User: The target is a DNA alkylation repair enzyme from Prevotella.

Target sequence: MDLRSRLAKRIYREEVKQLASMAQSSFNDREFDEFFQLLYDEETRVSENVAWIMSCFNKDGRKRLINKKHLIIAEVMNTSSTTKARLLLTTLLRQPFSKEEITTPFLDFCLDNITNIAQPVAIKSLSIYVSYQQCRFFPELLQELEAILHTYDGIPLSPGMKCARTKVLQAIKKSKKKSIQQ

Starting minibinder: SSRLKELIEELLEAIKNADLKRIAELMDEIAAQARKEGKELGIDKEIVEDWINKLGKAVDFFEDDKGDYEDPDHEILLDIIFLGLKIFGLN

In silico complex, binder last:
């Protein structure tokens, strides 16, 4: 089976789960790298489907992405496909950031997305979560994120924005409580 | 005939019709109803809240004109709805 030819066509959620399982467990390193390279394919359906498959990886698949996280970050910031951006942000959200993986360009990208009226709502809401995963290591950045989220006080929010804002504000509050108790 | 299942069906119809105001209203009702039925069924509060959050994320894909109903967005939504039906014993 030619993988690229299959990914150029519409696939469905059950097949995506099967392909994710294959990429996690059955592909050797060469096959996995060839699969990952299709993230850059000129055919939008191919690259979006790769992002979708990666967004479905379990812990074993996410281990195979460890050395590729910087490439995923770069593609989130570079792609003109909002579908691919959403799926790659979802993929990153399922991989905890270590302090050493945080770079200023990506952090600023995520923080700026939250209040950028030109950004799709789903990009804004995912950026709230990914911003928290980066800011949690730096109290001053966590306070900046909290201030950004409070600019939405009293403003009607989409369902995803509401959930993200509520959950992250709660996480920030718990973080402050733990710091005080030390 | 669960009230939560009825609300989920209404949500799918509102998404199909791109009725953003109705989608937002239904999400509030679904969250409240999911918490109520989850408590009555003894379902872990964290499981219920996690599901509500996942549903909210997926619904946002349809609030953008750039979201594609027939591509990953719809299939991701169906996965989350199926997960909810399983959690609440409604499948």
């Amino acid at each position: 089976m030619d993988l690229r030819s299959r990914l150029a066509k519409r696939i469905y959620r059950e097949e995506v789960k099967q392909l994710a399982s294959m990429a996690q467990s059955s592909f050797n390193d060469r096959e996995f790298d060839e699969f990952f390279q299709l993230l850059y394919d000129e055919e939008t359906r191919v690259s979006e489907n790769v992002a979708w498959i990666m967004s479905c990886f379990n812990k074993d698949g996410r281990k195979r992405l460890i050395n590729k996280k910087h490439l995923i970050i770069a593609e989130v910031m570079n792609t003109s496909s909002t579908t691919k951006a959403r799926l790659l942000l979802t993929t990153l959200l399922r991989q905890p950031f270590s302090k050493e993986e945080i770079t200023t360009p990506f952090l600023d990208f995520c923080l700026d997305n939250i209040t950028n009226i030109a950004q799709p709502v789903a990009i804004k809401s995912l950026s709230i979560y990914v911003s928290y995963q980066q800011c949690r290591f730096f109290p001053e950045l966590l306070q900046e994120l909290e201030a950004i989220l409070h600019t939405y006080d009293g403003i009607p929010l989409s369902p995803g924005m509401k959930c993200a804002r509520t959950k992250v504000l709660q996480a920030i509050k718990k973080s402050k409580k733990k710091s005080i108790q030390q | 005939s669960s009230r939560l299942k009825e609300l989920i069906e209404e949500l799918l119809e509102a998404i199909k019709n791109a009725d953003l105001k109705r989608i937002a209203e239904l999400m509030d009702e679904i969250a409240a109803q999911a918490r109520k039925e989850g408590k009555e069924l003894g379902i872990d509060k964290e499981i219920v809240e996690d599901w509500i959050n996942k549903l909210g994320k997926a619904v946002d894909f349809f609030e953008d004109d750039k979201g594609d109903y027939e591509d990953p967005d719809h299939e991701i939504l169906l996965d989350i709805i199926f997960l909810g039906l399983k959690i609440f014993g409604l499948n």

All structures and effects here come from computation, not from experiment.

With this binder as the template, what does p.Glu75Asp do in helix 4?

Advisor: It is computed to be unfavorable. The shorter acid keeps its contacts with target Trp52 and the Arg13 backbone, but leaves Tyr12 and moves its salt bridge from Arg13 to Arg10. Binder Asp71 also loses a salt bridge to target Arg45, and gains elsewhere apparently do not compensate.

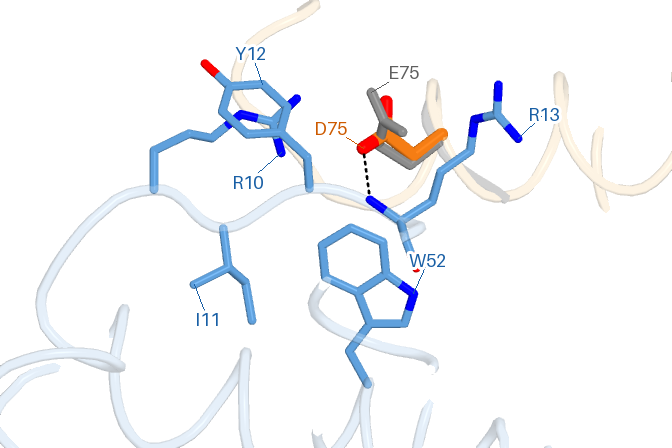
The p.Glu75Asp site with target Arg10, Tyr12, Arg13 and Trp52, showing the old side chain in gray, the new in orange and target residues in blue. Throughout, dashed lines are the polar contacts of just the one model drawn; a bond that most other predictions lack is treated as absent in the text.

User: What about p.Asn53Gln with p.Asp60Phe, both in helix 3?

Advisor: This mutant is computed to be strongly unfavorable, and it cannot be placed reliably on the target. In the template, Asp60 hydrogen-bonds to target Ser125, Ser158 and the backbone of Gly160 and Met161, while Asn53 only grazes the surface. A phenyl ring cannot make those bonds, a plausible cause, though the two substitutions are not separated.

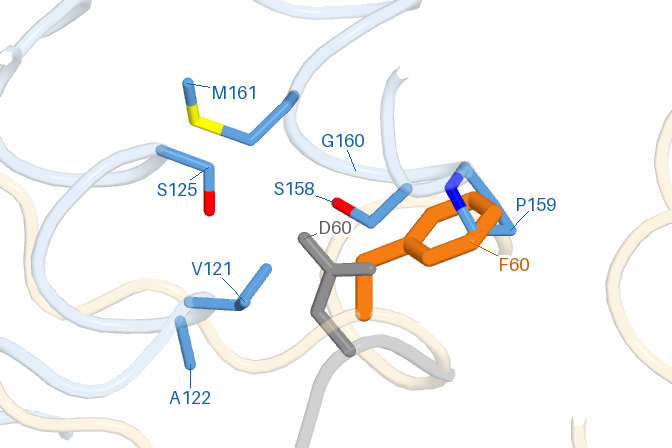
The p.Asp60Phe site, overlaid on the template's pose, with target Ser125, Ser158, Gly160 and Met161.

User: And p.Asn53Tyr alone?

Advisor: The substitution is computed to be highly unfavorable. Binder Asn53 lies at the fringe of target Tyr129, Cys163 and Lys167, and with tyrosine no dependable binding arrangement emerges. Such faint original contacts do not explain so large an effect.

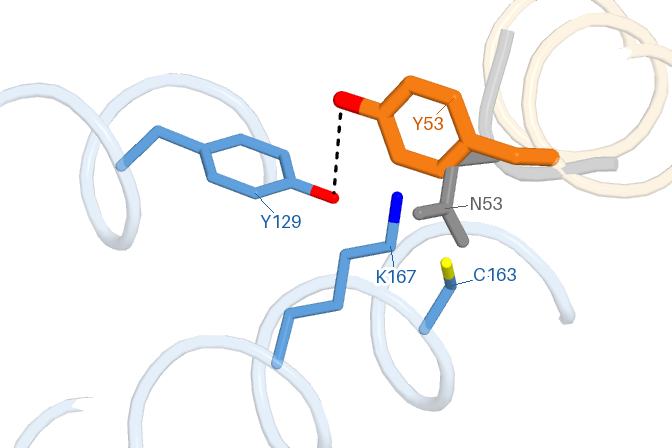
Binder p.Asn53Tyr beside target Tyr129, Cys163 and Lys167.

User: How does p.Phe61Tyr fare in helix 3?

Advisor: It is computed to be neutral, so Phe61 stays. Either ring rests against target Arg86 and Ala122, and the added hydroxyl finds no new partner.

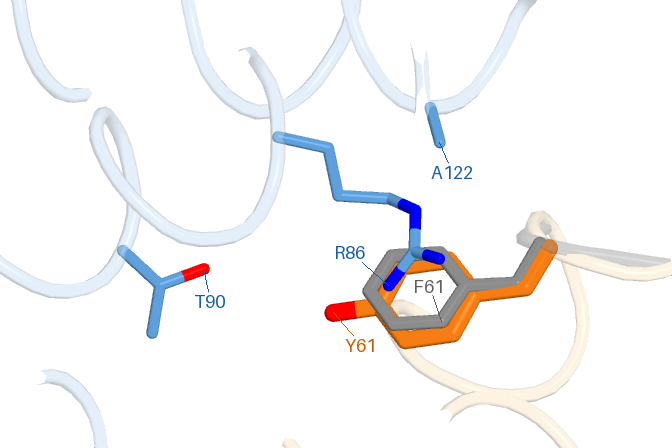
Binder p.Phe61Tyr with target Arg86, Thr90 and Ala122.

User: What happens with p.Asp60Ser?

Advisor: Serine here is computed to be unfavorable. It touches only target Ala122, giving up the aspartate's hydrogen bonds, and the backbone bond between binder Gly56 and target Gly160 disappears too. Binder Asn53 and Glu63 pick up bonds to target Tyr129 and Ser158, but these seem a poor replacement for a carboxylate that accepts bonds from hydroxyls and backbone amides at once.

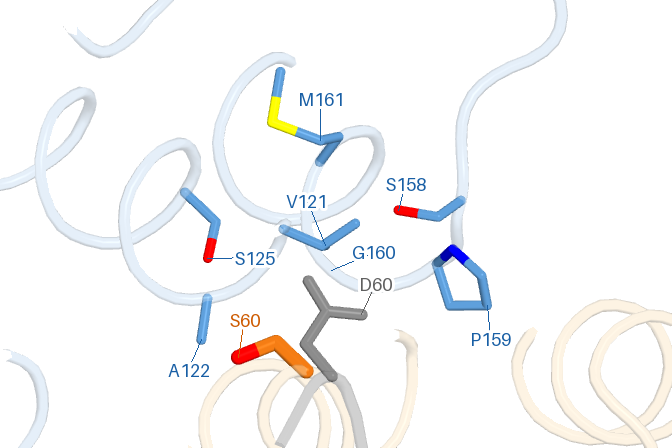
Binder p.Asp60Ser among target Ala122, Ser125, Ser158, Gly160 and Met161.

User: What does p.Met27His do in helix 2?

Advisor: This mutant is computed to be favorable and becomes the template. Histidine lies against target Pro159, as methionine does. New packing appears elsewhere, with binder Ala24, Phe61 and Asp64 meeting target Pro159, Leu126 and Val121, respectively. A flat ring against the proline may help helices 2 and 3 settle more closely.

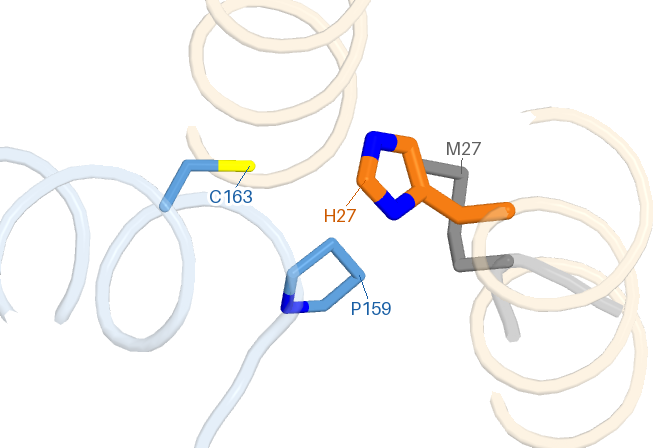
Binder p.Met27His near target Pro159 and Cys163.

User: What about p.Tyr69Lys, in the loop before helix 4, together with p.Glu75Asp?

Advisor: The pair is computed to be favorable, and both are carried forward. Binder Tyr69 has no lasting target contact, whereas Lys69 hydrogen-bonds through its backbone to target Arg10. Binder Asp75 again trades a salt bridge with target Arg13 for one with Arg10, while binder Asp79 gains one with Arg13. Since Asp75 alone is unfavorable in the starting binder, its effect may depend on its surroundings, and neither substitution can take sole credit.

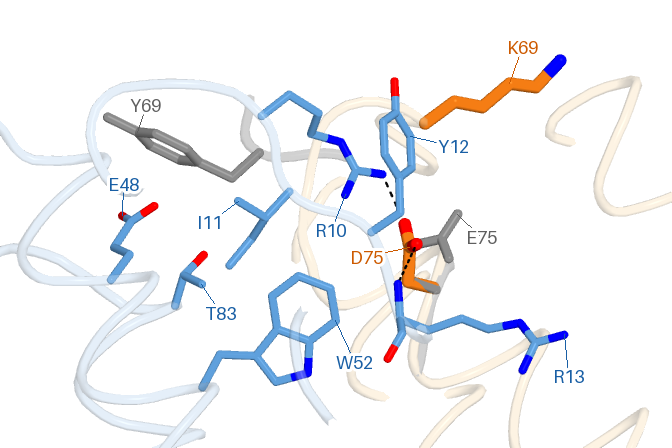
Binder p.Tyr69Lys and p.Glu75Asp with target Arg10, Tyr12, Arg13 and Trp52.

User: And p.Phe61Leu combined with the reversal p.Asp75Glu?

Advisor: Together they are computed to be very unfavorable, so the template keeps Phe61 and Asp75. Leu61 still meets target Arg86 and Ala122 but no longer reaches Leu126. Glu75 returns to target Tyr12 and pairs with Arg13 instead of Arg10, and binder Asp79 loses its bridge to Arg13. Reduced packing, rearranged charge pairs or both could be responsible.

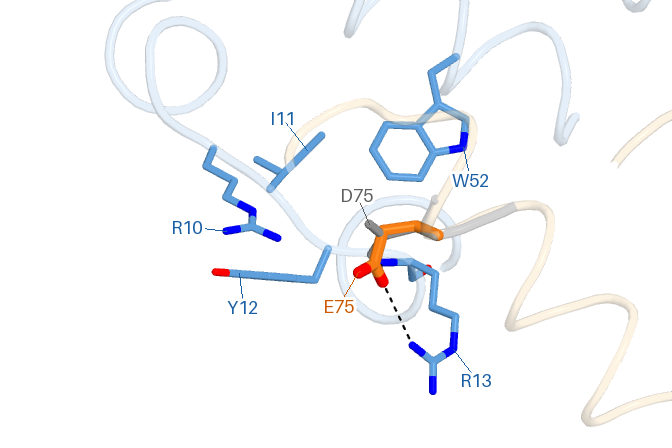
Binder p.Asp75Glu facing target Arg10, Tyr12, Arg13 and Trp52.

User: How does the loop respond to p.Asp71Ser?

Advisor: The change is computed to be favorable and joins the template. Binder Asp71 sits close to target Glu48, another negative charge, while serine is uncharged and only brushes target Arg10. The benefit probably comes from removing repulsion, which need not involve any new bond.

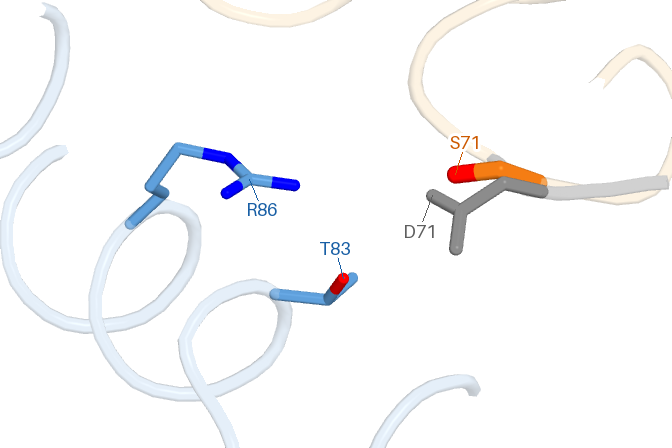
Binder p.Asp71Ser shown with target Thr83 and Arg86.

User: What about p.Lys57Leu in helix 3 with p.Phe82Asp in helix 4?

Advisor: This combination is computed to be favorable, making it the new template. Leu57 keeps the lysine's contact with target Leu126, offering a fully nonpolar partner. Asp82 replaces ring packing against target Arg13 with a salt bridge. Binder Asp60 also recovers its hydrogen bond to target Ser125, and the Ser71 backbone bonds to target Arg10. Both substitutions look chemically suitable, but their separate shares are unknown.

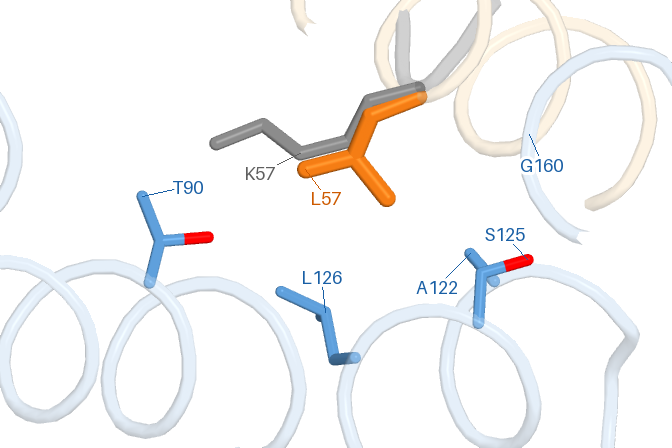
Binder p.Lys57Leu near target Ala122, Ser125 and Leu126.

User: What does p.Asn53Asp do?

Advisor: Its computed effect is neutral, and Asn53 stays. Aspartate exchanges a contact with target Cys163 for a salt bridge to Lys167. That charge pair may only just repay the lost contact and the cost of shedding water.

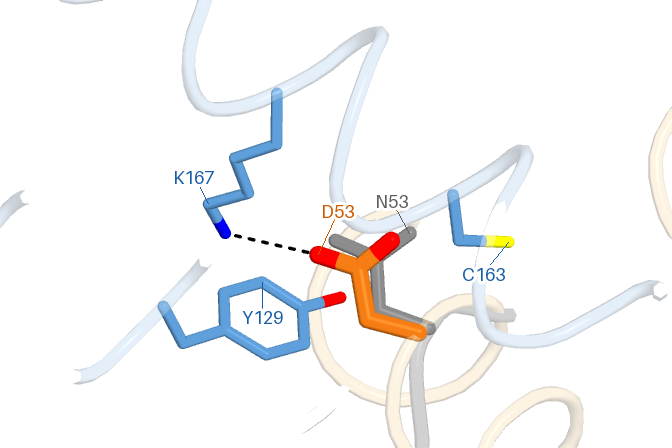
Binder p.Asn53Asp beside target Tyr129, Cys163 and Lys167.

User: And p.Asp82Glu?

Advisor: It is computed to make little difference, so the template keeps Asp82. Both acids form a salt bridge with target Arg13, suggesting that charge matters more than length here.

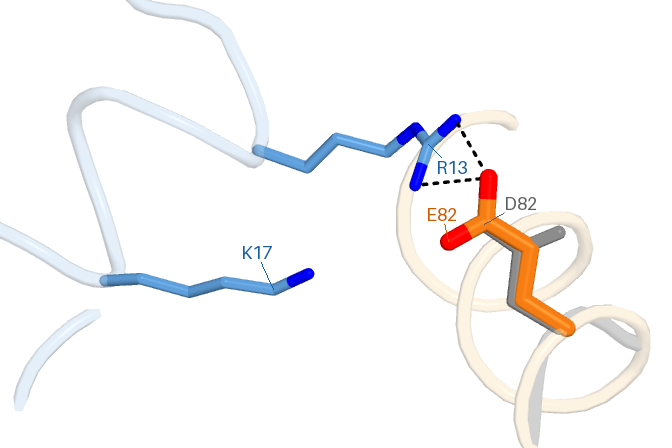
Binder p.Asp82Glu with target Arg13 and Lys17.

User: How does p.Asp73Glu fare, near the start of helix 4?

Advisor: This mutant is computed to be about level with the template and is not adopted. Glutamate preserves the salt bridge to target Arg86, packs against Arg86 and Thr83, and hydrogen-bonds to Thr83. Binder Asp64 and Glu70 also gain polar contacts with target Arg86 and Tyr12. The extra contacts bring no clear predicted benefit, for reasons they do not reveal.

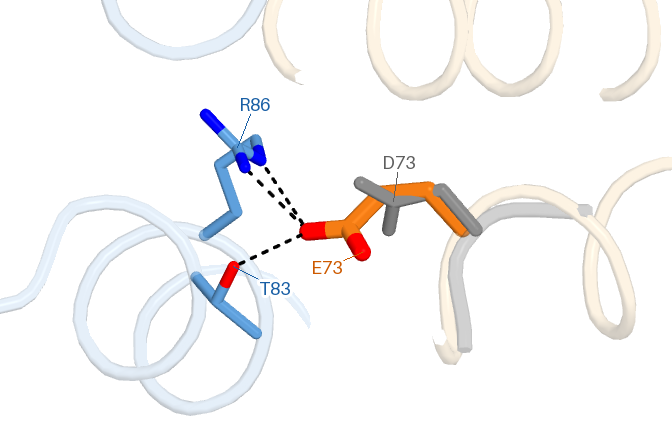
Binder p.Asp73Glu next to target Thr83 and Arg86.

User: What happens with p.Leu57Val plus p.Ser71Trp?

Advisor: The double substitution is computed to be unfavorable, and neither is kept. Val57 still touches target Leu126, and Trp71 retains the backbone bond to target Arg10. Binder Phe61 gains a contact with target Leu87, but binder Lys54 now approaches the similarly charged target Arg94. That repulsion, valine's weaker helix preference or tryptophan's bulk might contribute, and this mutant cannot distinguish among them.

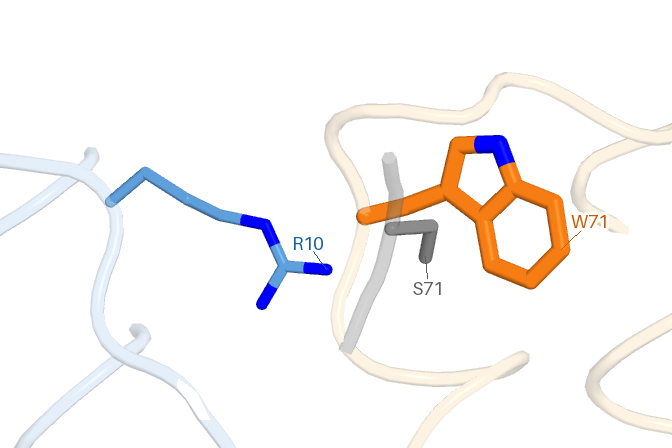
Binder p.Ser71Trp beside target Arg10.

User: And p.Asn53Phe?

Advisor: Phenylalanine is computed to be neutral, leaving the template unchanged. Where asparagine touches target Cys163, the ring also reaches Leu93, Tyr129, Ala164 and Lys167, and binder Leu57 adds a contact with target Ser125. A ring can therefore fit, so bulk alone is unlikely to explain the tyrosine result. The hydroxyl or the different template may matter.

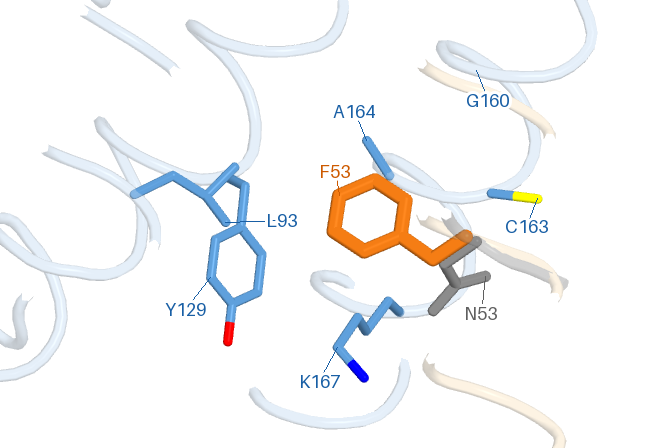
Binder p.Asn53Phe among target Leu93, Tyr129, Cys163, Ala164 and Lys167.

User: Which design is best overall, and what does this target want from a binder?

Advisor: The best carries p.Met27His, p.Lys57Leu, p.Tyr69Lys, p.Asp71Ser, p.Glu75Asp and p.Phe82Asp. It is computed to be far more favorable than the start, with a confidently predicted interface.

Final sequence: SSRLKELIEELLEAIKNADLKRIAELHDEIAAQARKEGKELGIDKEIVEDWINKLGLAVDFFEDDKGDKESPDHDILLDIIDLGLKIFGLN

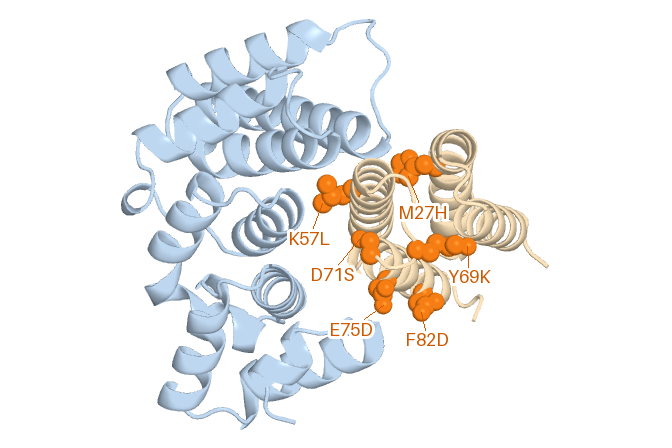
The whole final complex, with the target pale blue, the binder pale orange and side chains that differ from the start as orange spheres.

The predictions favor aspartate at binder position 60, bonded to target Ser125, Ser158 and the backbone of Gly160 and Met161. Around it, they favor histidine at 27 against target Pro159 and an aromatic ring at 61 against Arg86 and Ala122. Leucine at 57 appears to suit target Leu126, though it enters as one of a pair.

Elsewhere, the modelled interface relies on binder acids facing target bases: Asp28 with Lys162, Asp65 and Asp73 with Arg86, Asp75 with Arg10, Asp79 with Arg13 and Lys17, and Asp82 with Arg13. Either acid serves at 73 and 82, while the choice at 75 seems to depend on context. Binder Pro72 and Ile76 cover target Trp52, and the preceding loop offers its backbone to target Arg10, with small, uncharged serine favored at 71.

The predictions argue against replacing Asp60, leaving an acid near target Glu48, or placing tyrosine at 53, where aspartate and phenylalanine also bring no gain. They likewise disfavor Leu61 with Glu75, and Val57 with Trp71.